# Side-chain replacements in a minibinder for PhnA

The target was the PhnA protein from Zooshikella, possibly a single domain of it: MAKGFQRDVLRKQQLENFTRELVRRYSAQCELCGARKTKLTVFEVPPVSTEINIEHCILLCETCLQQISHPKLRNIDHWRCLATAVWSEHLAAQVMAVMLTRYFAKEYDWAANLEDTLYLSPEADQWLSEIESFV

The starting binder was a 94-residue miniprotein: QIKISIEDLLNVTDTKAFFKYLRLLIKFLLSKIETSKDGELAAIAKKYYNMLDEGSDLSIKAKRRMFKSLLRKMKEEHPELFYEFFEYVQKELQ

Folding the sequences together gives this model.
């Protein structure tokens, strides 16, 4: 029985309903790299719960989605955008940007320096601690 | 005598005041880079200056978040530098 596949299709359809509201709140752009005039997909920032929550959703371009999905093929030059994204007013986008910054900080000085300047809210800290167990 | 609190500095809401404090922070850090005999202190000041410089194209809202983050981090990690900056601001506002 393909329960997981059917649930994934329904979940994706429900998430697509958030697109208009996310555009209204945060503009029609990728919330990590700022790409405009391109397809934007609703992405759930980990950890993913059984109930969907728009407050945990961000809009991403195809490039960011593919880079997130394929860690070993990530293009570090693309992720220089994290120098901007970590300052996002959207908590979920900030959390995702910081998670990626911490990942790259293990190898790249610019990311380590960026991480070292961050003062995070208690909410962001709590959220990031939950992701560490996921990733 | 004109005085501001640490809270006034960290939570500045007025746009004119914000850009004044940001300019003072830049001047202060450049001065520390140029004049410090302590190589560690100069390196710390250069790290903060480079972050401000890299963020020069950020929106006003993002600049405010960066400014508050940098000052808060400085206060926690390098309190002597933070209080020197705070005293510098008090003198410049006199």
């Amino acid at each position: 029985m393909a329960k997981g596949f059917q649930r994934d299709v329904l979940r994706k359809q429900q998430l697509e309903n958030f697109t208009r509201e996310l555009v209204r709140r945060y503009s029609a752009q990728c919330e990590l790299c700022g790409a405009r005039k391109t397809k934007l997909t609703v992405f759930e920032v980990p950890p993913v719960s059984t109930e969907i929550n728009i407050e945990h959703c961000i809009l991403l371009c195809e490039t960011c989605l593919q880079q997130i999905s394929h860690p070993k093929l990530r293009n570090i030059d693309h992720w220089r955008c994290l120098a901007t994204a970590v300052w996002s007013e959207h908590l979920a986008a900030q959390v995702m940007a910081v998670m990626l910054t911490r990942y790259f900080a293990k190898e790249y000085d610019w990311a380590a320096n960026l991480e070292d300047t961050l003062y995070l809210s208690p909410e962001a800290d709590q959220w990031l601690s939950e992701i560490e167990s996921f990733v | 005598q004109i005085k501001i609190s640490i809270e006034d500095l960290l939570n500045v809401t007025d746009t004119k005041a914000f850009f004044k404090y940001l300019r003072l922070l830049i001047k202060f850090l450049l001065s520390k880079i140029e004049t410090s005999k302590d190589g560690e202190l100069a390196a710390i000041a250069k790290k903060y200056y480079n972050m401000l410089d890299e963020g020069s194209d950020l929106s006003i809202k993002a600049k405010r978040r960066m400014f508050k983050s940098l000052l808060r981090k400085m206060k926690e990690e390098h309190p002597e530098l933070f209080y020197e900056f705070f005293e510098y601001v008090q003198k410049e506002l006199q």

All structures and binding outcomes here were predicted by computation, and none was measured.

## L52A

We began with L52, a residue in the binder's third helix that had no lasting contact with the target. Its replacement by alanine was disfavored by the calculation, and the candidate could not be placed reliably on PhnA. Interface contacts did not explain this, though the leucine may have supported the binder's own fold.

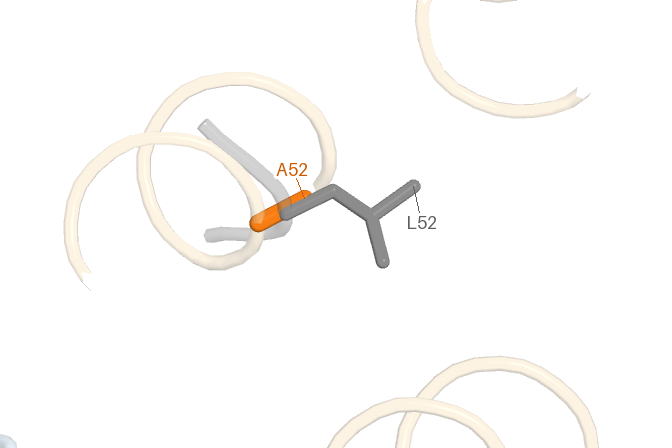
L52A, with no target residue near enough to draw; in the close-ups, the old side chain is gray, the new one orange and target residues blue. Dashes in these pictures mark polar contacts in a single prediction; the description keeps to bonds found in a majority of the models.

## R65M

Next came R65 in the binder's fourth helix, which hydrogen-bonded to the backbone of target W87 and lay against target E89. The calculation disfavored methionine here, and gave the candidate no dependable binding position. Methionine is long and flexible, but it has neither a charge nor a hydrogen-bond donor, which probably mattered beside this acidic target loop.

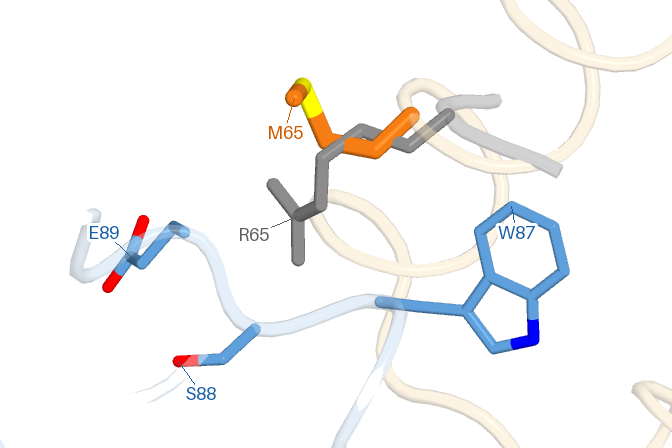
R65M beside target W87, S88 and E89.

## M51H and M66W

This candidate replaced two binder methionines. M51, in helix 3, rested on target L114 and T117, while M66, in helix 4, rested on target W87. Together the replacements were disfavored, and the modelled complex became uncertain. Rigid rings may have fitted poorly where flexible chains had been, but neither replacement could be blamed individually.

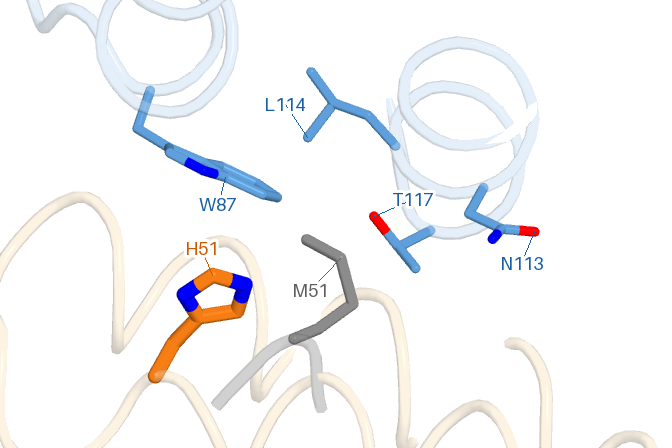
M51H near target W87, N113, L114 and T117, with the candidate overlaid on the earlier design's pose.

## K47R

What about exchanging one positive charge for another? K47, in binder helix 3, formed a salt bridge with target D116. Arginine in its place was disfavored by the calculation, with no clear docking arrangement emerging. Arginine can also pair with aspartate, so any difficulty presumably lay in its longer reach or broader tip.

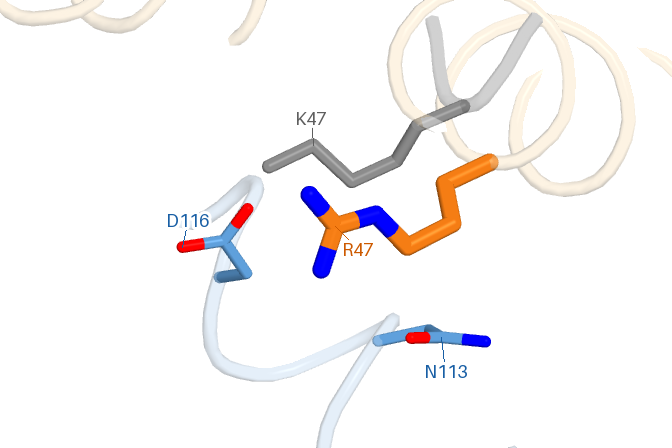
K47R with target N113 and D116.

## K73Y

In binder helix 4, K73 lay across target D116 and T117. The calculation disfavored its replacement by tyrosine and left the binder's placement unresolved. One plausible reading is that a flexible, positive chain suited the neighborhood of an aspartate better than a neutral ring did.

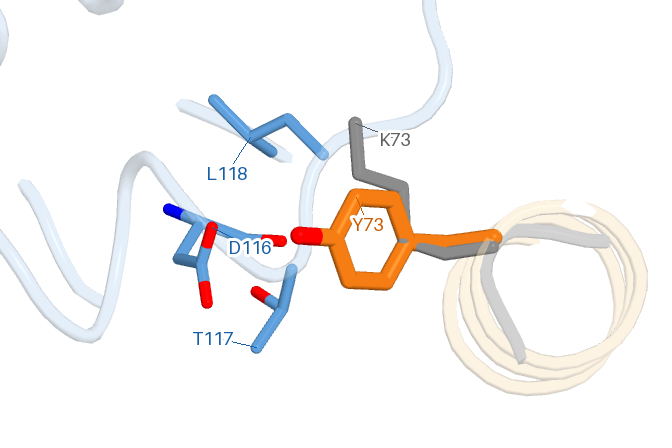
K73Y near target D116, T117 and L118, shown by superimposing the candidate on the earlier design's pose.

## M66A and R72Q

Here two side chains in binder helix 4 were shortened: M66, which touched target W87, and R72, which touched target Y119. This pair was disfavored relative to the running best, still the starting design, and produced no trustworthy complex. Both replacements could have reduced the cover over a target aromatic ring, although their effects were not separated.

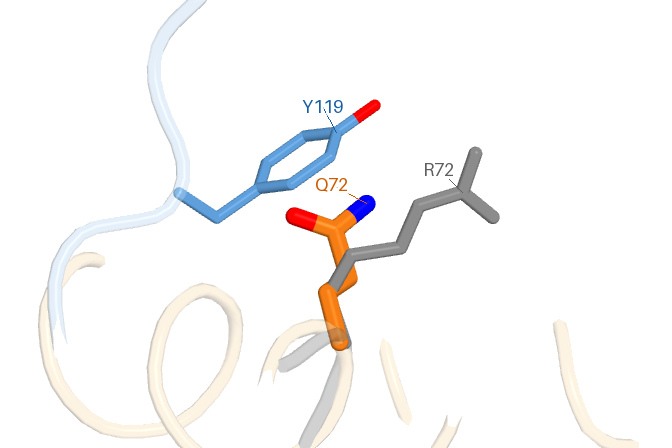
R72Q beside target Y119, with the candidate laid over the earlier design's pose.

## R65E

We returned to binder R65, with its hydrogen bond to the target's W87 backbone and its contact with E89, and this time the replacement reversed the charge. Glutamate was disfavored by the calculation, and the binder's position was in doubt. A carboxylate cannot donate that hydrogen bond, and it would be expected to repel target E89.

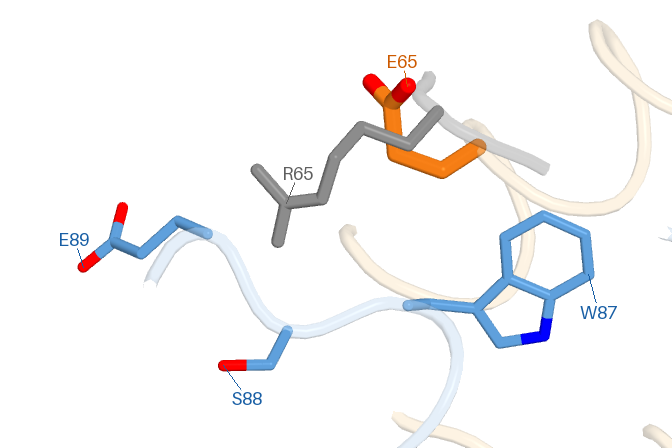
R65E with target W87, S88 and E89.

## E54W and R65N

E54, in binder helix 3, made a salt bridge with target R80. It became tryptophan, while binder R65, the partner of target W87 and E89, became asparagine. The calculation disfavored the combination and found no convincing way to dock it. Two charges that complemented the target had gone at once, and either loss might have been enough.

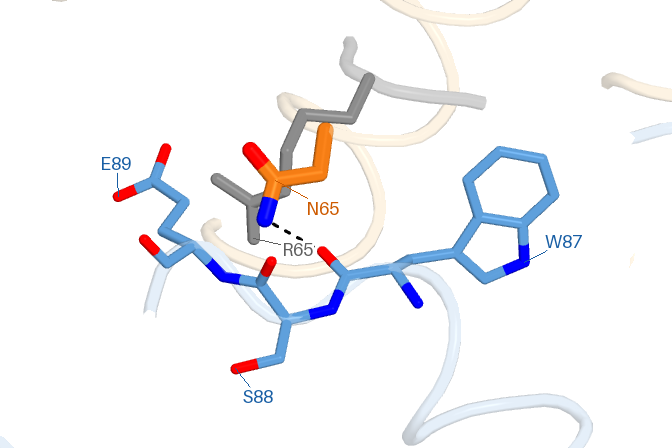
R65N alongside target W87, S88 and E89.

## K61Y

Near the start of binder helix 4, K61 formed a salt bridge with target E89. The candidate with tyrosine there was disfavored, and its orientation on the target remained unclear. Tyrosine can donate a hydrogen bond but cannot supply an ion pair, suggesting that positive charge was useful at this edge of the site.

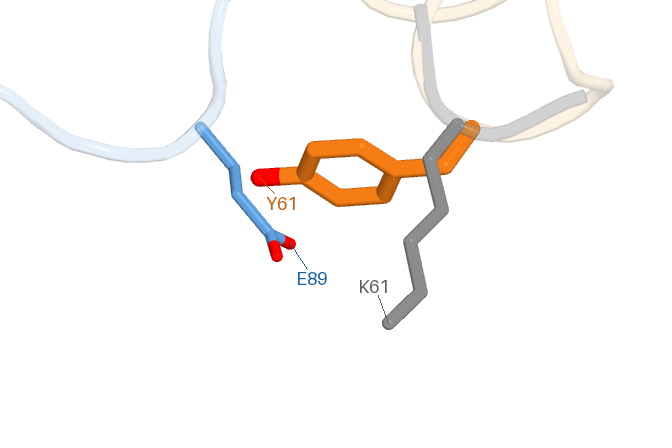
K61Y near target E89, with the candidate superimposed on the earlier design's pose.

## R65K

Lysine offered a positively charged replacement for binder R65, whose contacts were with the target's W87 backbone and E89. It too was disfavored by the calculation, again without a well-defined complex. So charge alone did not seem sufficient. Taken with the other replacements at this position, the result pointed to arginine's reach and its flat guanidinium group, which can donate hydrogen bonds in several directions.

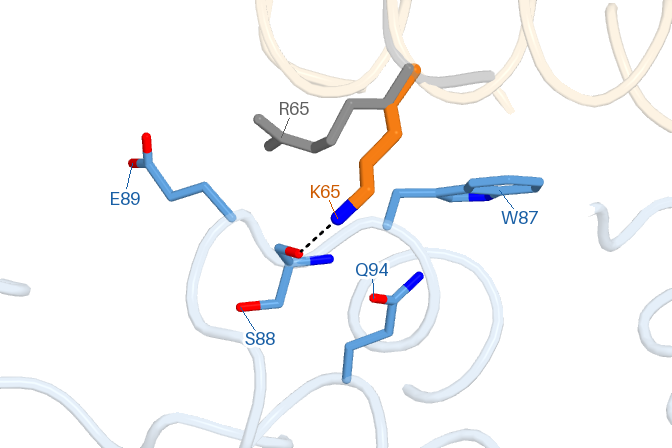
R65K with target W87, S88, E89 and Q94.

## Y48F and Y83K

This candidate changed two binder tyrosines, Y48 in helix 3 and Y83 in helix 5, neither of which touched the target consistently. The calculation disfavored the pair, and the docking was unreliable. The contacts offered no explanation, although an effect on the binder's own structure was possible.

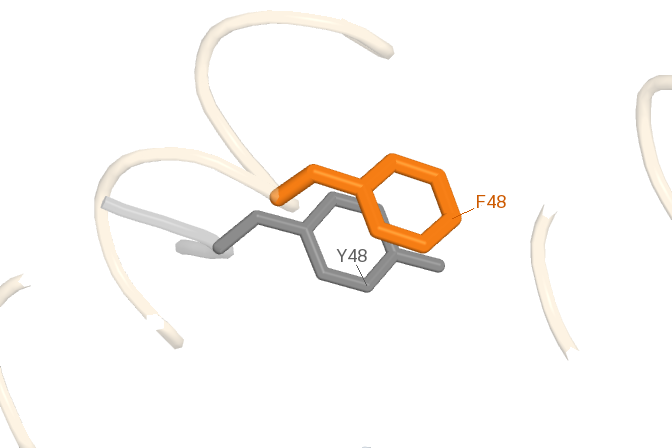
Y48F, with no target residue close enough to be shown.

## M51V

Binder M51, which sat against target L114 and T117, was now replaced on its own, by valine. This candidate was strongly favored by the calculation and became the running best.

V51 touched the same two target residues, and binder R65 gained a contact with target S88. Why would a smaller side chain help? Valine is compact and has fewer conformations to give up on binding, so it may have let the helices settle more snugly onto the target. The contacts changed too little to establish that.

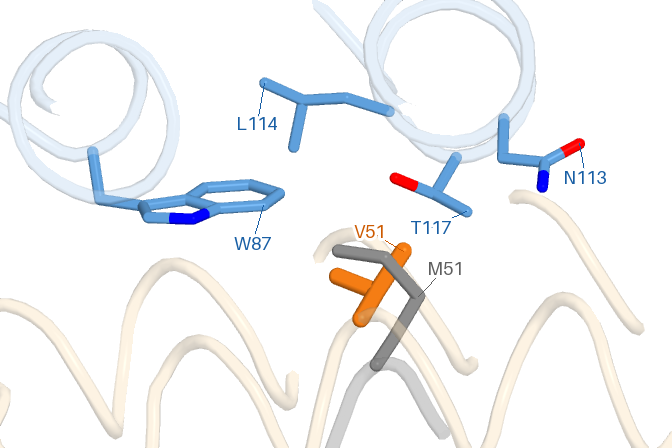
M51V among target W87, N113, L114 and T117.

## E54D

In the new running best, binder E54 only grazed target R80 and A83, and its original salt bridge was absent. The calculation favored shortening it to aspartate, so E54D was carried forward along with M51V.

D54 formed a salt bridge with target R80, while binder R65 lost its contact with target S88. Since both acids carry the same charge, the likely difference was geometric: the shorter chain seemed to hold its carboxylate where the arginine could meet it.

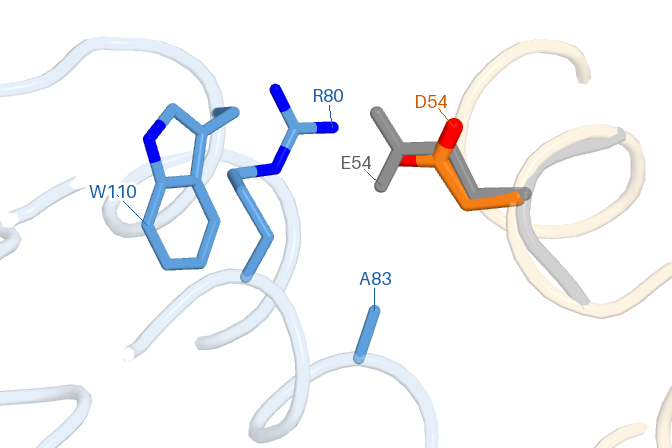
E54D with target R80, A83 and W110.

## Y48W

By this stage, binder Y48 rested against target T117. Enlarging it to tryptophan was disfavored by the calculation, and the running best kept its tyrosine. W48 still touched T117, so the contacts did not account for the outcome. The larger ring gained no new partner, and perhaps the tyrosine's shape or hydroxyl suited its surroundings better.

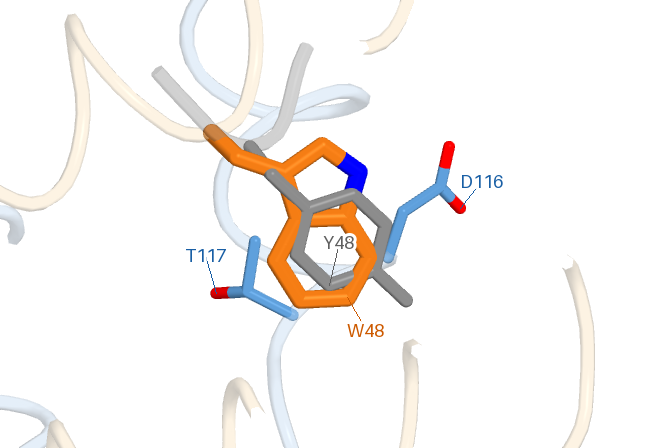
Y48W beside target D116 and T117.

## V51L and L58G

Binder V51, now in contact with target N113, L114 and T117, became leucine. At the same time L58, in the binder loop between helices 3 and 4, where it covered target T84 and W87, became glycine. The calculation strongly disfavored this candidate and could no longer position it with any certainty.

Leucine may have brought back unwanted bulk at position 51, while glycine removed a hydrophobic side chain and probably loosened the loop. Their shares in the outcome could not be told apart.

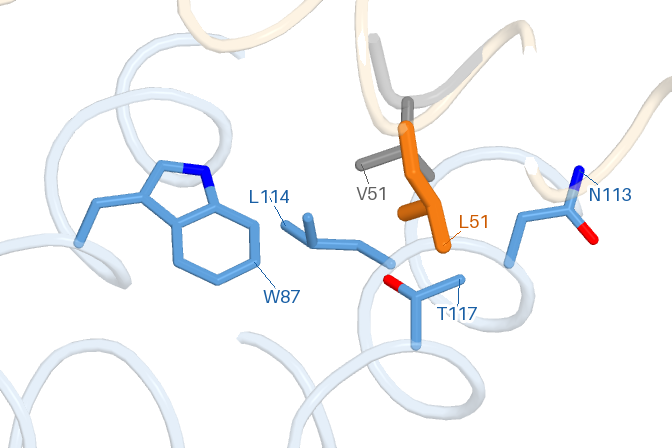
V51L near target W87, N113, L114 and T117, with the candidate overlaid on the earlier design's pose.

## A62L and L70F

Two hydrophobic residues in binder helix 4 grew larger in this candidate. A62 had only brushed target W87, and L70 had rested on target T117. The pair was favored by the calculation, and both replacements joined the running best.

L62 now packed against target W87, and F70 reached that ring while keeping the contact with T117. Elsewhere, binder K61 regained its salt bridge with target E89, binder R65 hydrogen-bonded to the target's S88 backbone, and binder K73 reached target Y119. Binder V51 lost touch with T117. Fuller burial of the tryptophan was a likely source of the gain, but neither replacement was tested alone.

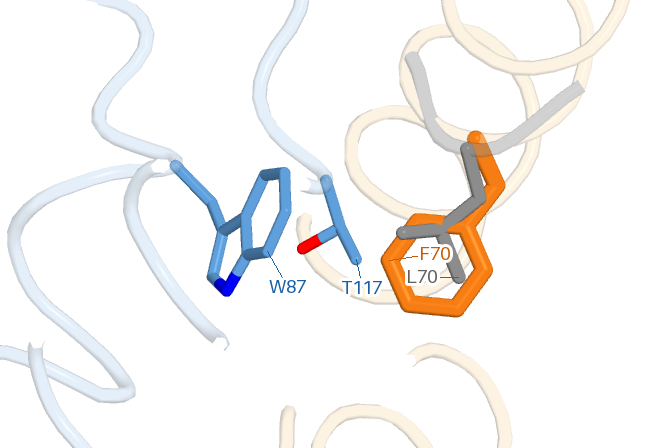
L70F with target W87 and T117.

## The resulting design

The best design overall carried M51V, E54D, A62L and L70F: QIKISIEDLLNVTDTKAFFKYLRLLIKFLLSKIETSKDGELAAIAKKYYNVLDDGSDLSIKLKRRMFKSFLRKMKEEHPELFYEFFEYVQKELQ

It was strongly favored over the starting design by the calculation, and its interface was predicted with confidence.

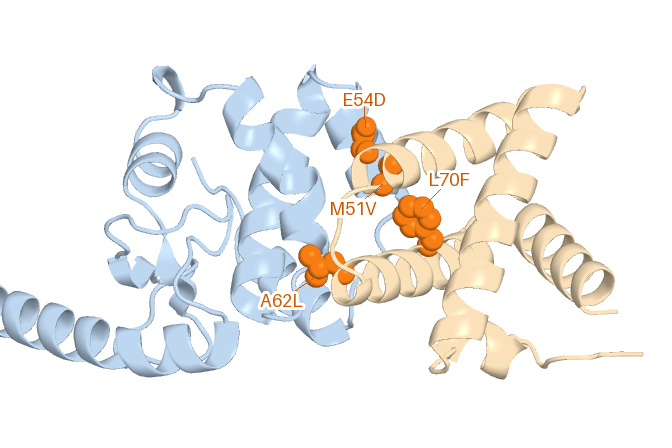
The whole final complex, with the target in pale blue, the binder in pale orange and side chains that differ from the start as orange spheres.

## What this target wanted from a binder

Above all, the predictions favored hydrophobic packing around target W87, supplied by binder L58, L62, M66 and F70, with the small S69 alongside. At binder position 51, against target N113 and L114, they favored compact valine. Binder Y48 and F70 covered target T117. Binder R72 and K73 laid their long chains against target Y119, whose backbone hydrogen-bonded to S69.

Around that center, the predictions favored complementary charges of a particular shape: aspartate at binder position 54 for target R80, lysine at 47 and 73 near target D116, and lysine at 61 for target E89. At binder position 65 they favored arginine over every alternative tried, and in the final model it hydrogen-bonded to the backbone of target W87 and S88.

The replacements to avoid, by these predictions, were those that removed or reversed those charges, exchanged lysine and arginine at 47 or 65, or put tryptophan at 48. Trimming binder L52 was also disfavored, although it lay outside the interface. Shrinking binder L58 or M66 looked risky too, but that evidence came only from paired replacements.